Mutations at the interface of a nanobody designed against a DUF6894 family protein

The target was a DUF6894 family protein from Methylobacterium, possibly a single domain of it. Its site combined hydrophobic side chains from strands, loops and helical segments with numerous charged ones, mostly acidic. The binder was a 120-residue nanobody. All structures and changes in binding were computed, and none was checked by measurement.

Target sequence: MARYFFDVIDGRTISDEVGLDLADLAALRREAMRLLPEIARDEMHNDDRDVQTLAIMVRDEAGQPIYTANLSYAGIWLRS

Starting binder: QVQLQESGGGLVQAGGSLRLSCAASGSTSRIYRYDWDRQAPGKQRELVATILGDSGIQYADSVKGRFTISRDNAKNTVYLQMNSLKPEDTAVYYCNAKSVRADNPSGQYWGQGTQVTVSS

Numbering ran sequentially along each chain rather than by an antibody scheme, and residues below are the binder's unless assigned to the target. Each variant was built from and compared with the incumbent, the best design so far.

The first variant combined R33→K and D35→N in CDR1 with L52→I and S55→A in CDR2. R33 had paired with target D16 and rested on target V18, L52 had met target F6, L20 and L35, and the other two were peripheral. The variant was predicted to lose affinity. K33 kept the salt bridge but left target V18, and I52 missed target F6, suggesting poorer hydrophobic packing.

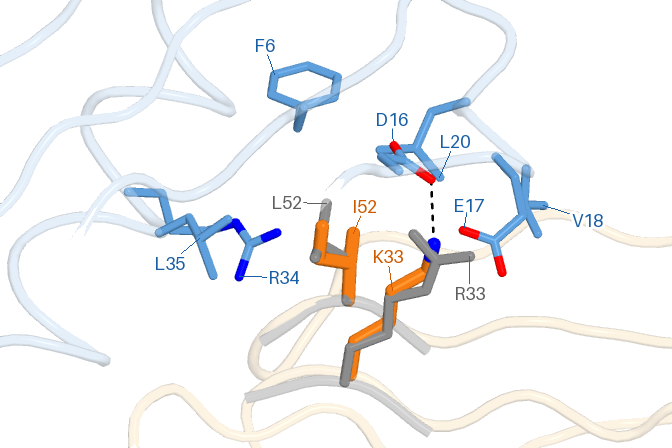
L52→I and R33→K near target F6, D16, V18 and L35, with old side chains gray, new ones orange and target residues blue. The close-ups each come from a single predicted structure, whose polar contacts are dashed; some don't hold up in repeat predictions, and the text doesn't count them.

L52→T, S55→V, Q58→T and A102→I altered the same leucine and serine, a CDR2 glutamine hydrogen-bonded to target D21, and a CDR3 backbone contact with target R12. The set was predicted to reduce affinity sharply. No reliable complex emerged, so contacts could not identify the cause.

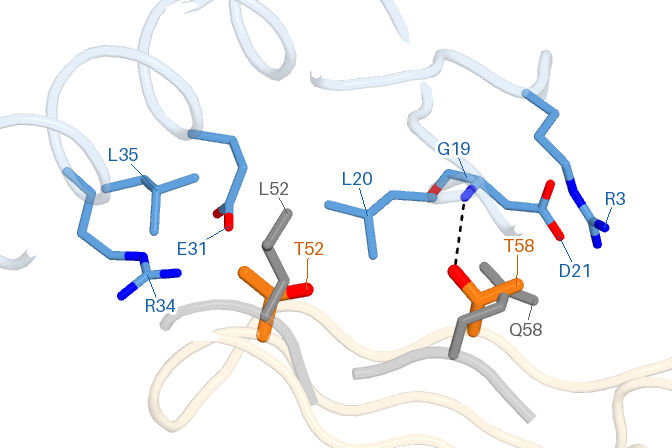
Q58→T and L52→T near target R3, L20, D21 and L35.

Y32→F, R33→G, V100→Y and N104→A came next. In CDR1, Y32 had lain against target V8, I14 and I39; in CDR3, V100 had met target D10, I39 and E43, and N104 had bonded to target R12 through its backbone. The mutations greatly hindered predicted binding. F32, Y100 and A104 largely preserved these contacts, whereas G33 made none steadily, making it a plausible cause.

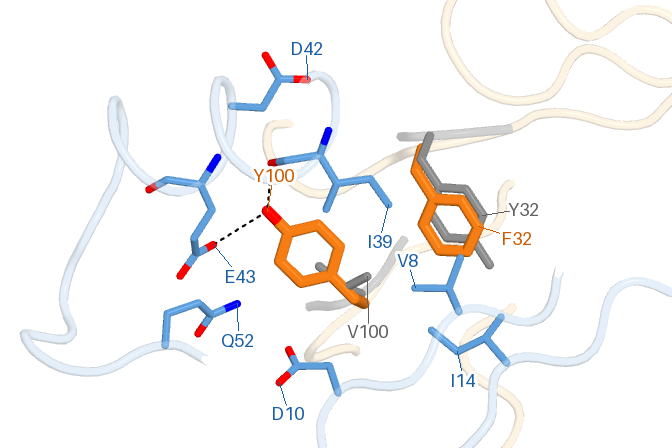
V100→Y and Y32→F near target V8, D10, I14, I39 and E43.

A102→S and S106→N changed CDR3, where A102 had bonded to target R12 and S106 had only grazed target I14. The pair was predicted to be better and entered the incumbent. S102 loosened its contact, but N106 lay against target I14 and S15, and both N106 and K98 hydrogen-bonded to the backbone of target S15. The longer amide probably helped secure this loop.

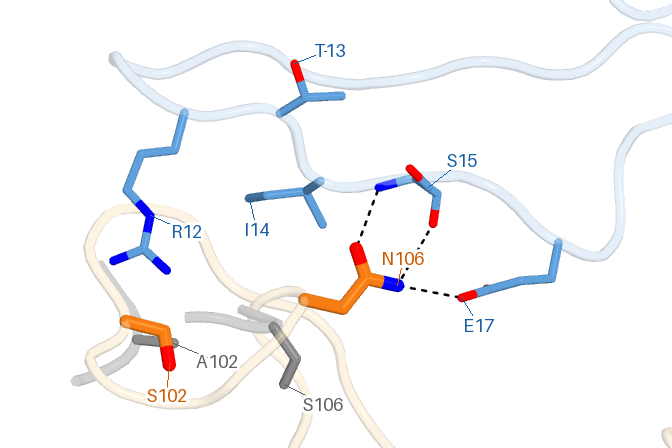
S106→N and A102→S near target R12, I14 and S15.

Y32→F and Q58→R removed the hydroxyl from the ring against target V8, I14 and I39 and replaced the glutamine bonded to target D21. The variant kept its predicted affinity and was not adopted. F32 held the same contacts. R58 bonded instead to the backbone of target V18 and G19, a gain perhaps offset by the nearby positive charge of target R3.

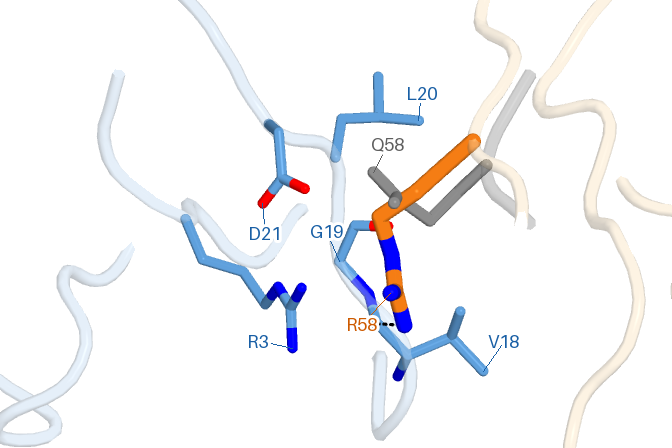
Q58→R near target R3, V18, G19 and D21.

Y32→K and G107→T replaced that ring and a CDR3 glycine at the edge of target I14. They were predicted to reduce affinity severely, and no dependable pose was found. A charge on the hydrophobic patch was a likely cause, although threonine could also have strained the loop.

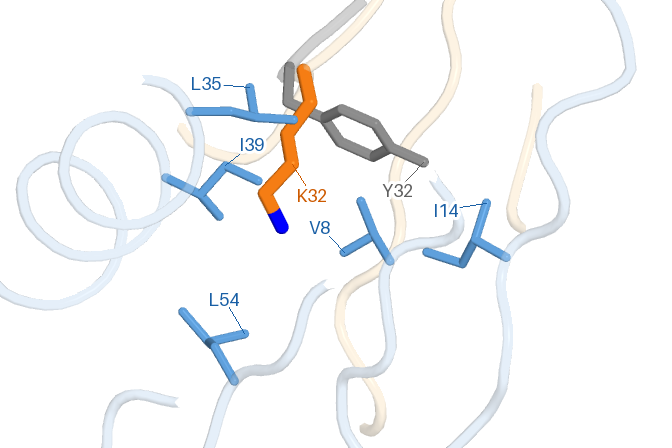
Y32→K near target V8, I14 and I39, with the variant superposed on the incumbent's pose.

T28→S, Y32→F, D54→S and Q58→R followed. T28 in CDR1 had made no lasting contact, D54 in CDR2 had sat against the like-charged target E38, and Y32 and Q58 were positioned as before. The combination helped predicted binding and became the incumbent. S54 hydrogen-bonded to target R34 and E38, and R30 gained a salt bridge to target E43. Because Y32→F with Q58→R had been neutral, relief of repulsion at position 54 was the likeliest explanation, though T28→S was not excluded.

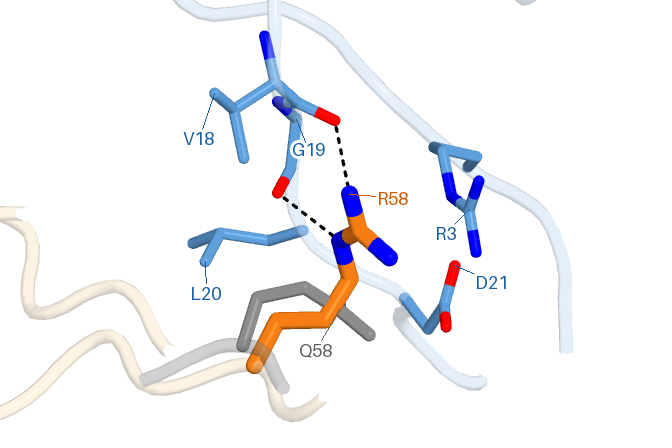
Q58→R near target R3, V18, L20 and D21.

R33→Y and V100→A replaced the arginine, now paired with target D16 and E17 beside target V18, and the valine against target D10, I39 and E43. The predicted result was far worse. The binder shifted: Y33 met target I14, A100 retained only target D10, and L52 left target F6 and L20. Either mutation could have unseated it.

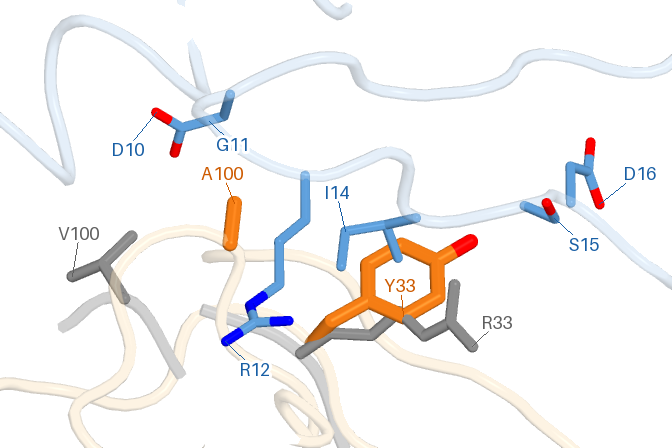
V100→A and R33→Y near target D10, I14 and D16, with the incumbent superposed on the variant's pose.

R30→K and S54→Q changed the CDR1 partner of target E43 and the serine bonded to target R34 and E38. The variant retained its predicted affinity, leaving the incumbent in place. K30 moved to target D42 and N46, and Q54 kept only the backbone bond and packing with target E38. Avoiding an acid at 54 thus seemed to matter more than serine's own hydrogen bonds.

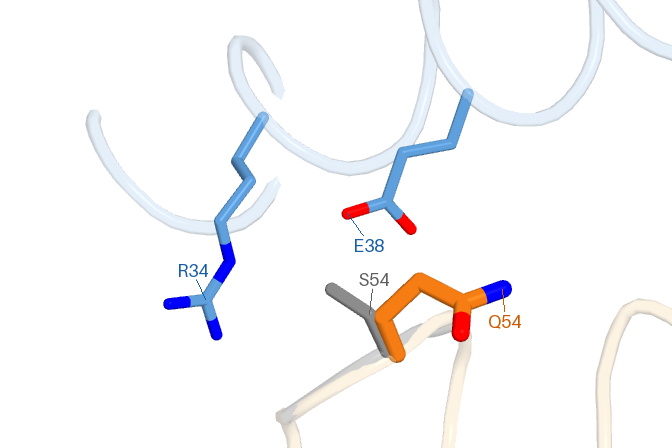
S54→Q near target R34 and E38.

F32→P and I57→K replaced the ring on target V8, I14 and I39 and a CDR2 residue skimming target L20. They were predicted to reduce affinity greatly. K57 stayed peripheral, but P32 lost steady contact and K98 detached from target I14 and S15. Uncovering the hydrophobic patch probably drove the loss.

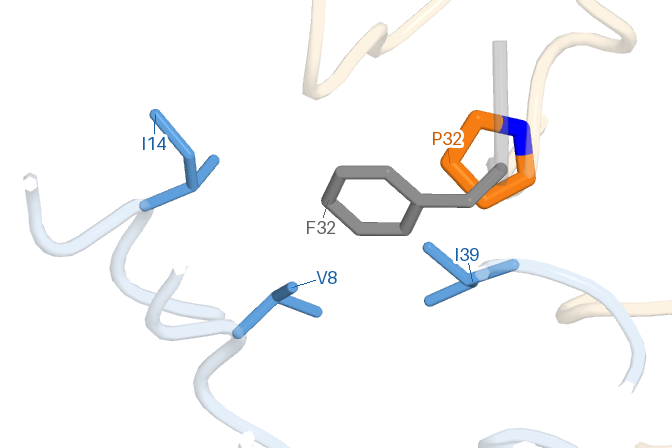
F32→P near target V8, I14 and I39.

S29→N and N106→Q lengthened a CDR1 residue bonded to target N46 and the amide bonded to target S15. The pair was neutral for predicted binding and was not kept. N29 lost its hydrogen bond, while Q106 reached the backbone of target T13 and S15, suggesting that either amide could serve at 106.

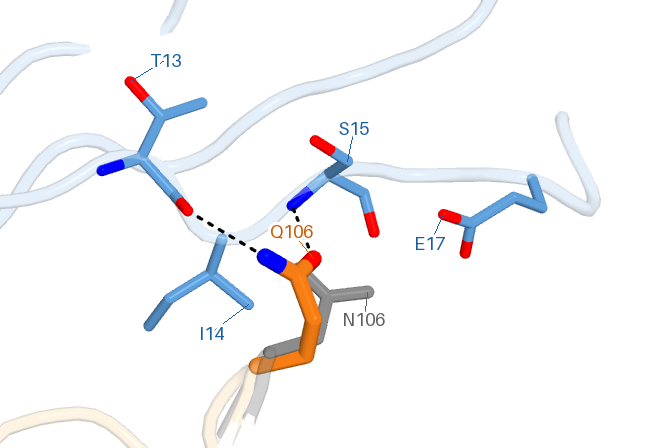
N106→Q near target T13, I14 and S15.

F32→Q and R101→D replaced the ring and a CDR3 arginine that had paired with target D47 and lain against target E43 and R49. The prediction was far worse. In a shifted pose, D101 paired with target R49, Q32 left target V8 and I39, and R33 left target D16 and V18. Polar glutamine probably suited the hydrophobic patch poorly, although the charge reversal may have contributed.

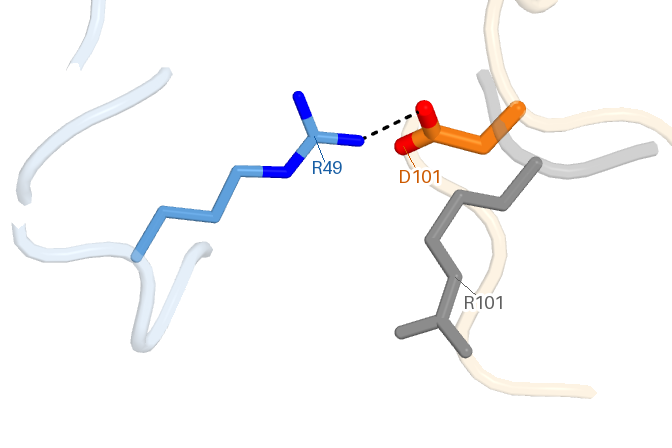
R101→D near target R49, with the incumbent superposed on the variant's pose.

G56→A, I57→T, R101→N and D103→N combined replacement of that arginine with changes at marginal contacts, 56 and 57 near target L20 and 103 near target R12. The variant was predicted to keep its affinity and was set aside. A56 settled against target L20, while N101 only brushed target E43. The salt bridge to target D47 therefore appeared dispensable, unless the other mutations compensated.

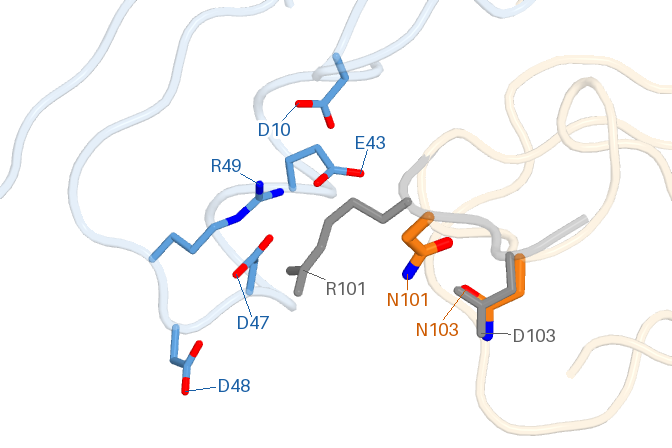
R101→N and D103→N near target D10, E43, D47 and R49.

S29→L, S54→K, N106→D and Q108→I altered the hydrogen-bond partners of target N46, R34 and E38, and S15, plus a CDR3 residue without steady contact. They were predicted to reduce affinity. L29 disengaged, K54 approached the like-charged target R41, and D106 lost the bond to target S15. Aspartate cannot donate a side-chain hydrogen bond as an amide does, which may explain part of the decline.

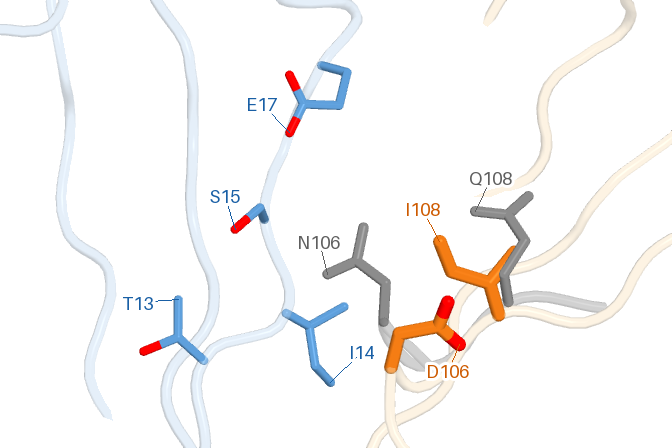
N106→D and Q108→I near target T13, I14, S15 and E17.

T50→V, I57→T, R58→S and S102→I were then combined. T50 in CDR2 had rested on target V18, I57 had been marginal, R58 had spanned target R3 and V18 to D21, and the S102 backbone had bonded to target R12. The set strongly hindered predicted binding. V50 kept its contact, but S58 retained only target L20 and I102 lost its bond. Both the short residue at 58 and the bulky one at 102 were plausible causes.

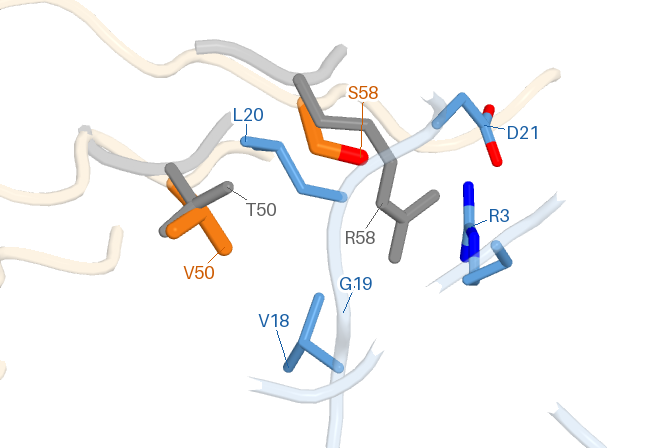
R58→S and T50→V near target R3, V18, L20 and D21.

F32→W, L52→V, S55→D and R101→N changed the ring, the leucine on target F6, L20 and L35, a serine now bonded to target R34, and the partner of target D47. The predicted outcome was much worse. D55 paired with target R34 and N101 bonded to target D47 and R49, but W32 exchanged target I14 for L35, and V52 reached only target L35. New polar contacts apparently could not offset the altered hydrophobic fit.

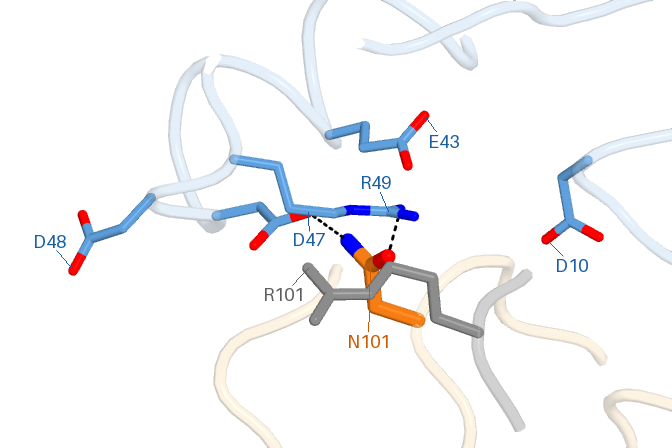
R101→N near target E43, D47 and R49.

R58→N, R101→S, N104→D and N106→S replaced residues bonded to target V18 and G19, D47, R12 and S15, respectively. The variant lost predicted affinity. N58 bonded to the backbone of target D21 and D104 kept its backbone bond, but S101 and S106 made only glancing contact, and L52 left target L20. Several small losses probably accumulated.

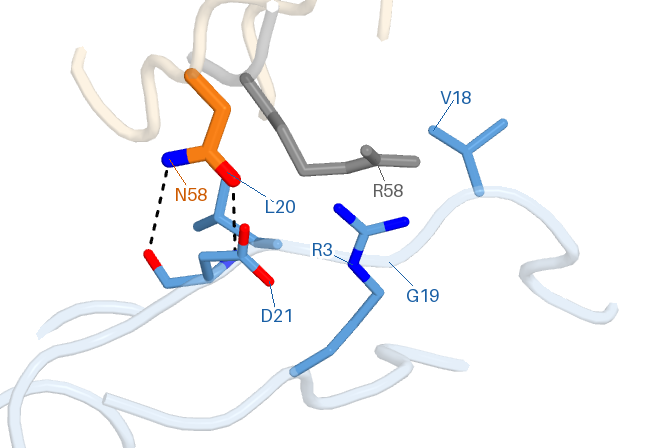
R58→N near target V18, G19, L20 and D21.

K98→I and D103→Y changed a CDR3 lysine engaging target I14, S15 and E17 and an aspartate at the fringe of target R12. They were predicted to preserve affinity and were not carried forward. Both new residues were largely disengaged, while V100 moved onto target I14. The contacts did not explain why losing the lysine cost so little.

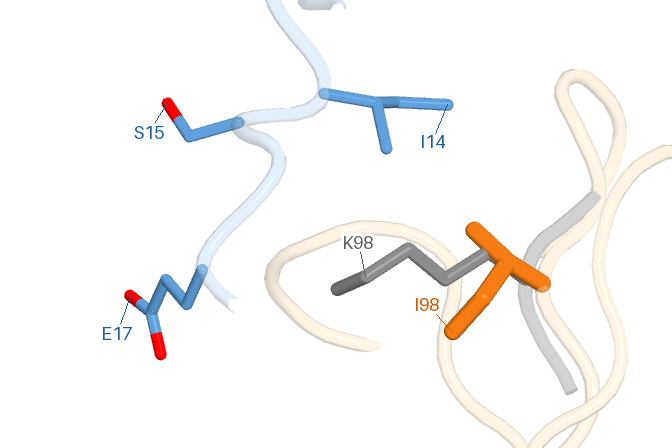
K98→I near target I14, S15 and E17.

R33→H and T50→I replaced two residues resting on target V18, the arginine also pairing with target D16 and E17. The mutations were neutral for predicted binding, and the incumbent stood. Both still touched target V18, although the salt bridges disappeared. Lysine, glycine and tyrosine at 33 had all lost that packing in poorer variants, so it may have mattered more than the charge.

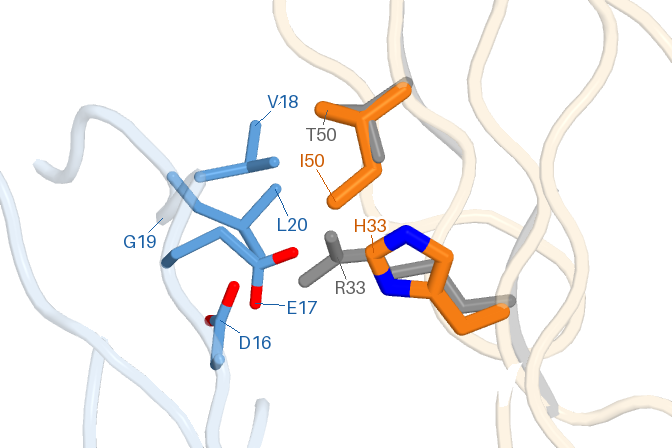
R33→H and T50→I near target D16, E17 and V18.

The best design was therefore the seventh variant, carrying T28→S, Y32→F, D54→S, Q58→R, A102→S and S106→N. Its interface was confidently modelled, and its predicted binding was far better than that of the starting design.

Final binder: QVQLQESGGGLVQAGGSLRLSCAASGSSSRIFRYDWDRQAPGKQRELVATILGSSGIRYADSVKGRFTISRDNAKNTVYLQMNSLKPEDTAVYYCNAKSVRSDNPNGQYWGQGTQVTVSS

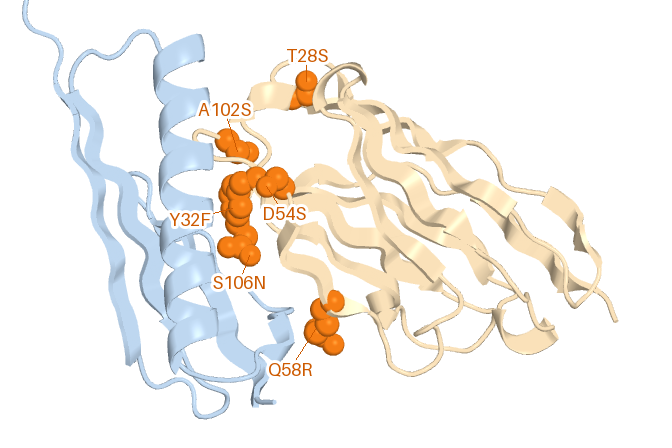
The final complex, with the target pale blue, the binder pale orange and side chains differing from the start as orange spheres.

Because mutations came in groups, the preferences at single positions remained inferences. The predictions favored a hydrophobic center: phenylalanine or tyrosine at 32 against target V8, I14 and I39, leucine at 52 against target F6, L20 and L35, and arginine or histidine at 33 covering target V18 alongside L47 and threonine or isoleucine at 50. Valine at 100 was present throughout the better designs. Around this center they favored an uncharged polar residue at 54 beside target E38, glutamine or arginine at 58 reaching target V18 to D21, a small residue at 102 near target R12, and an amide at 106 for the backbone of target S15. Individual salt bridges from 30, 33, 98 and 101 appeared expendable. The predictions argued against lysine, glutamine, proline or tryptophan at 32, β-branched residues at 52, shorter side chains at 58, and aspartate at 54 or 106.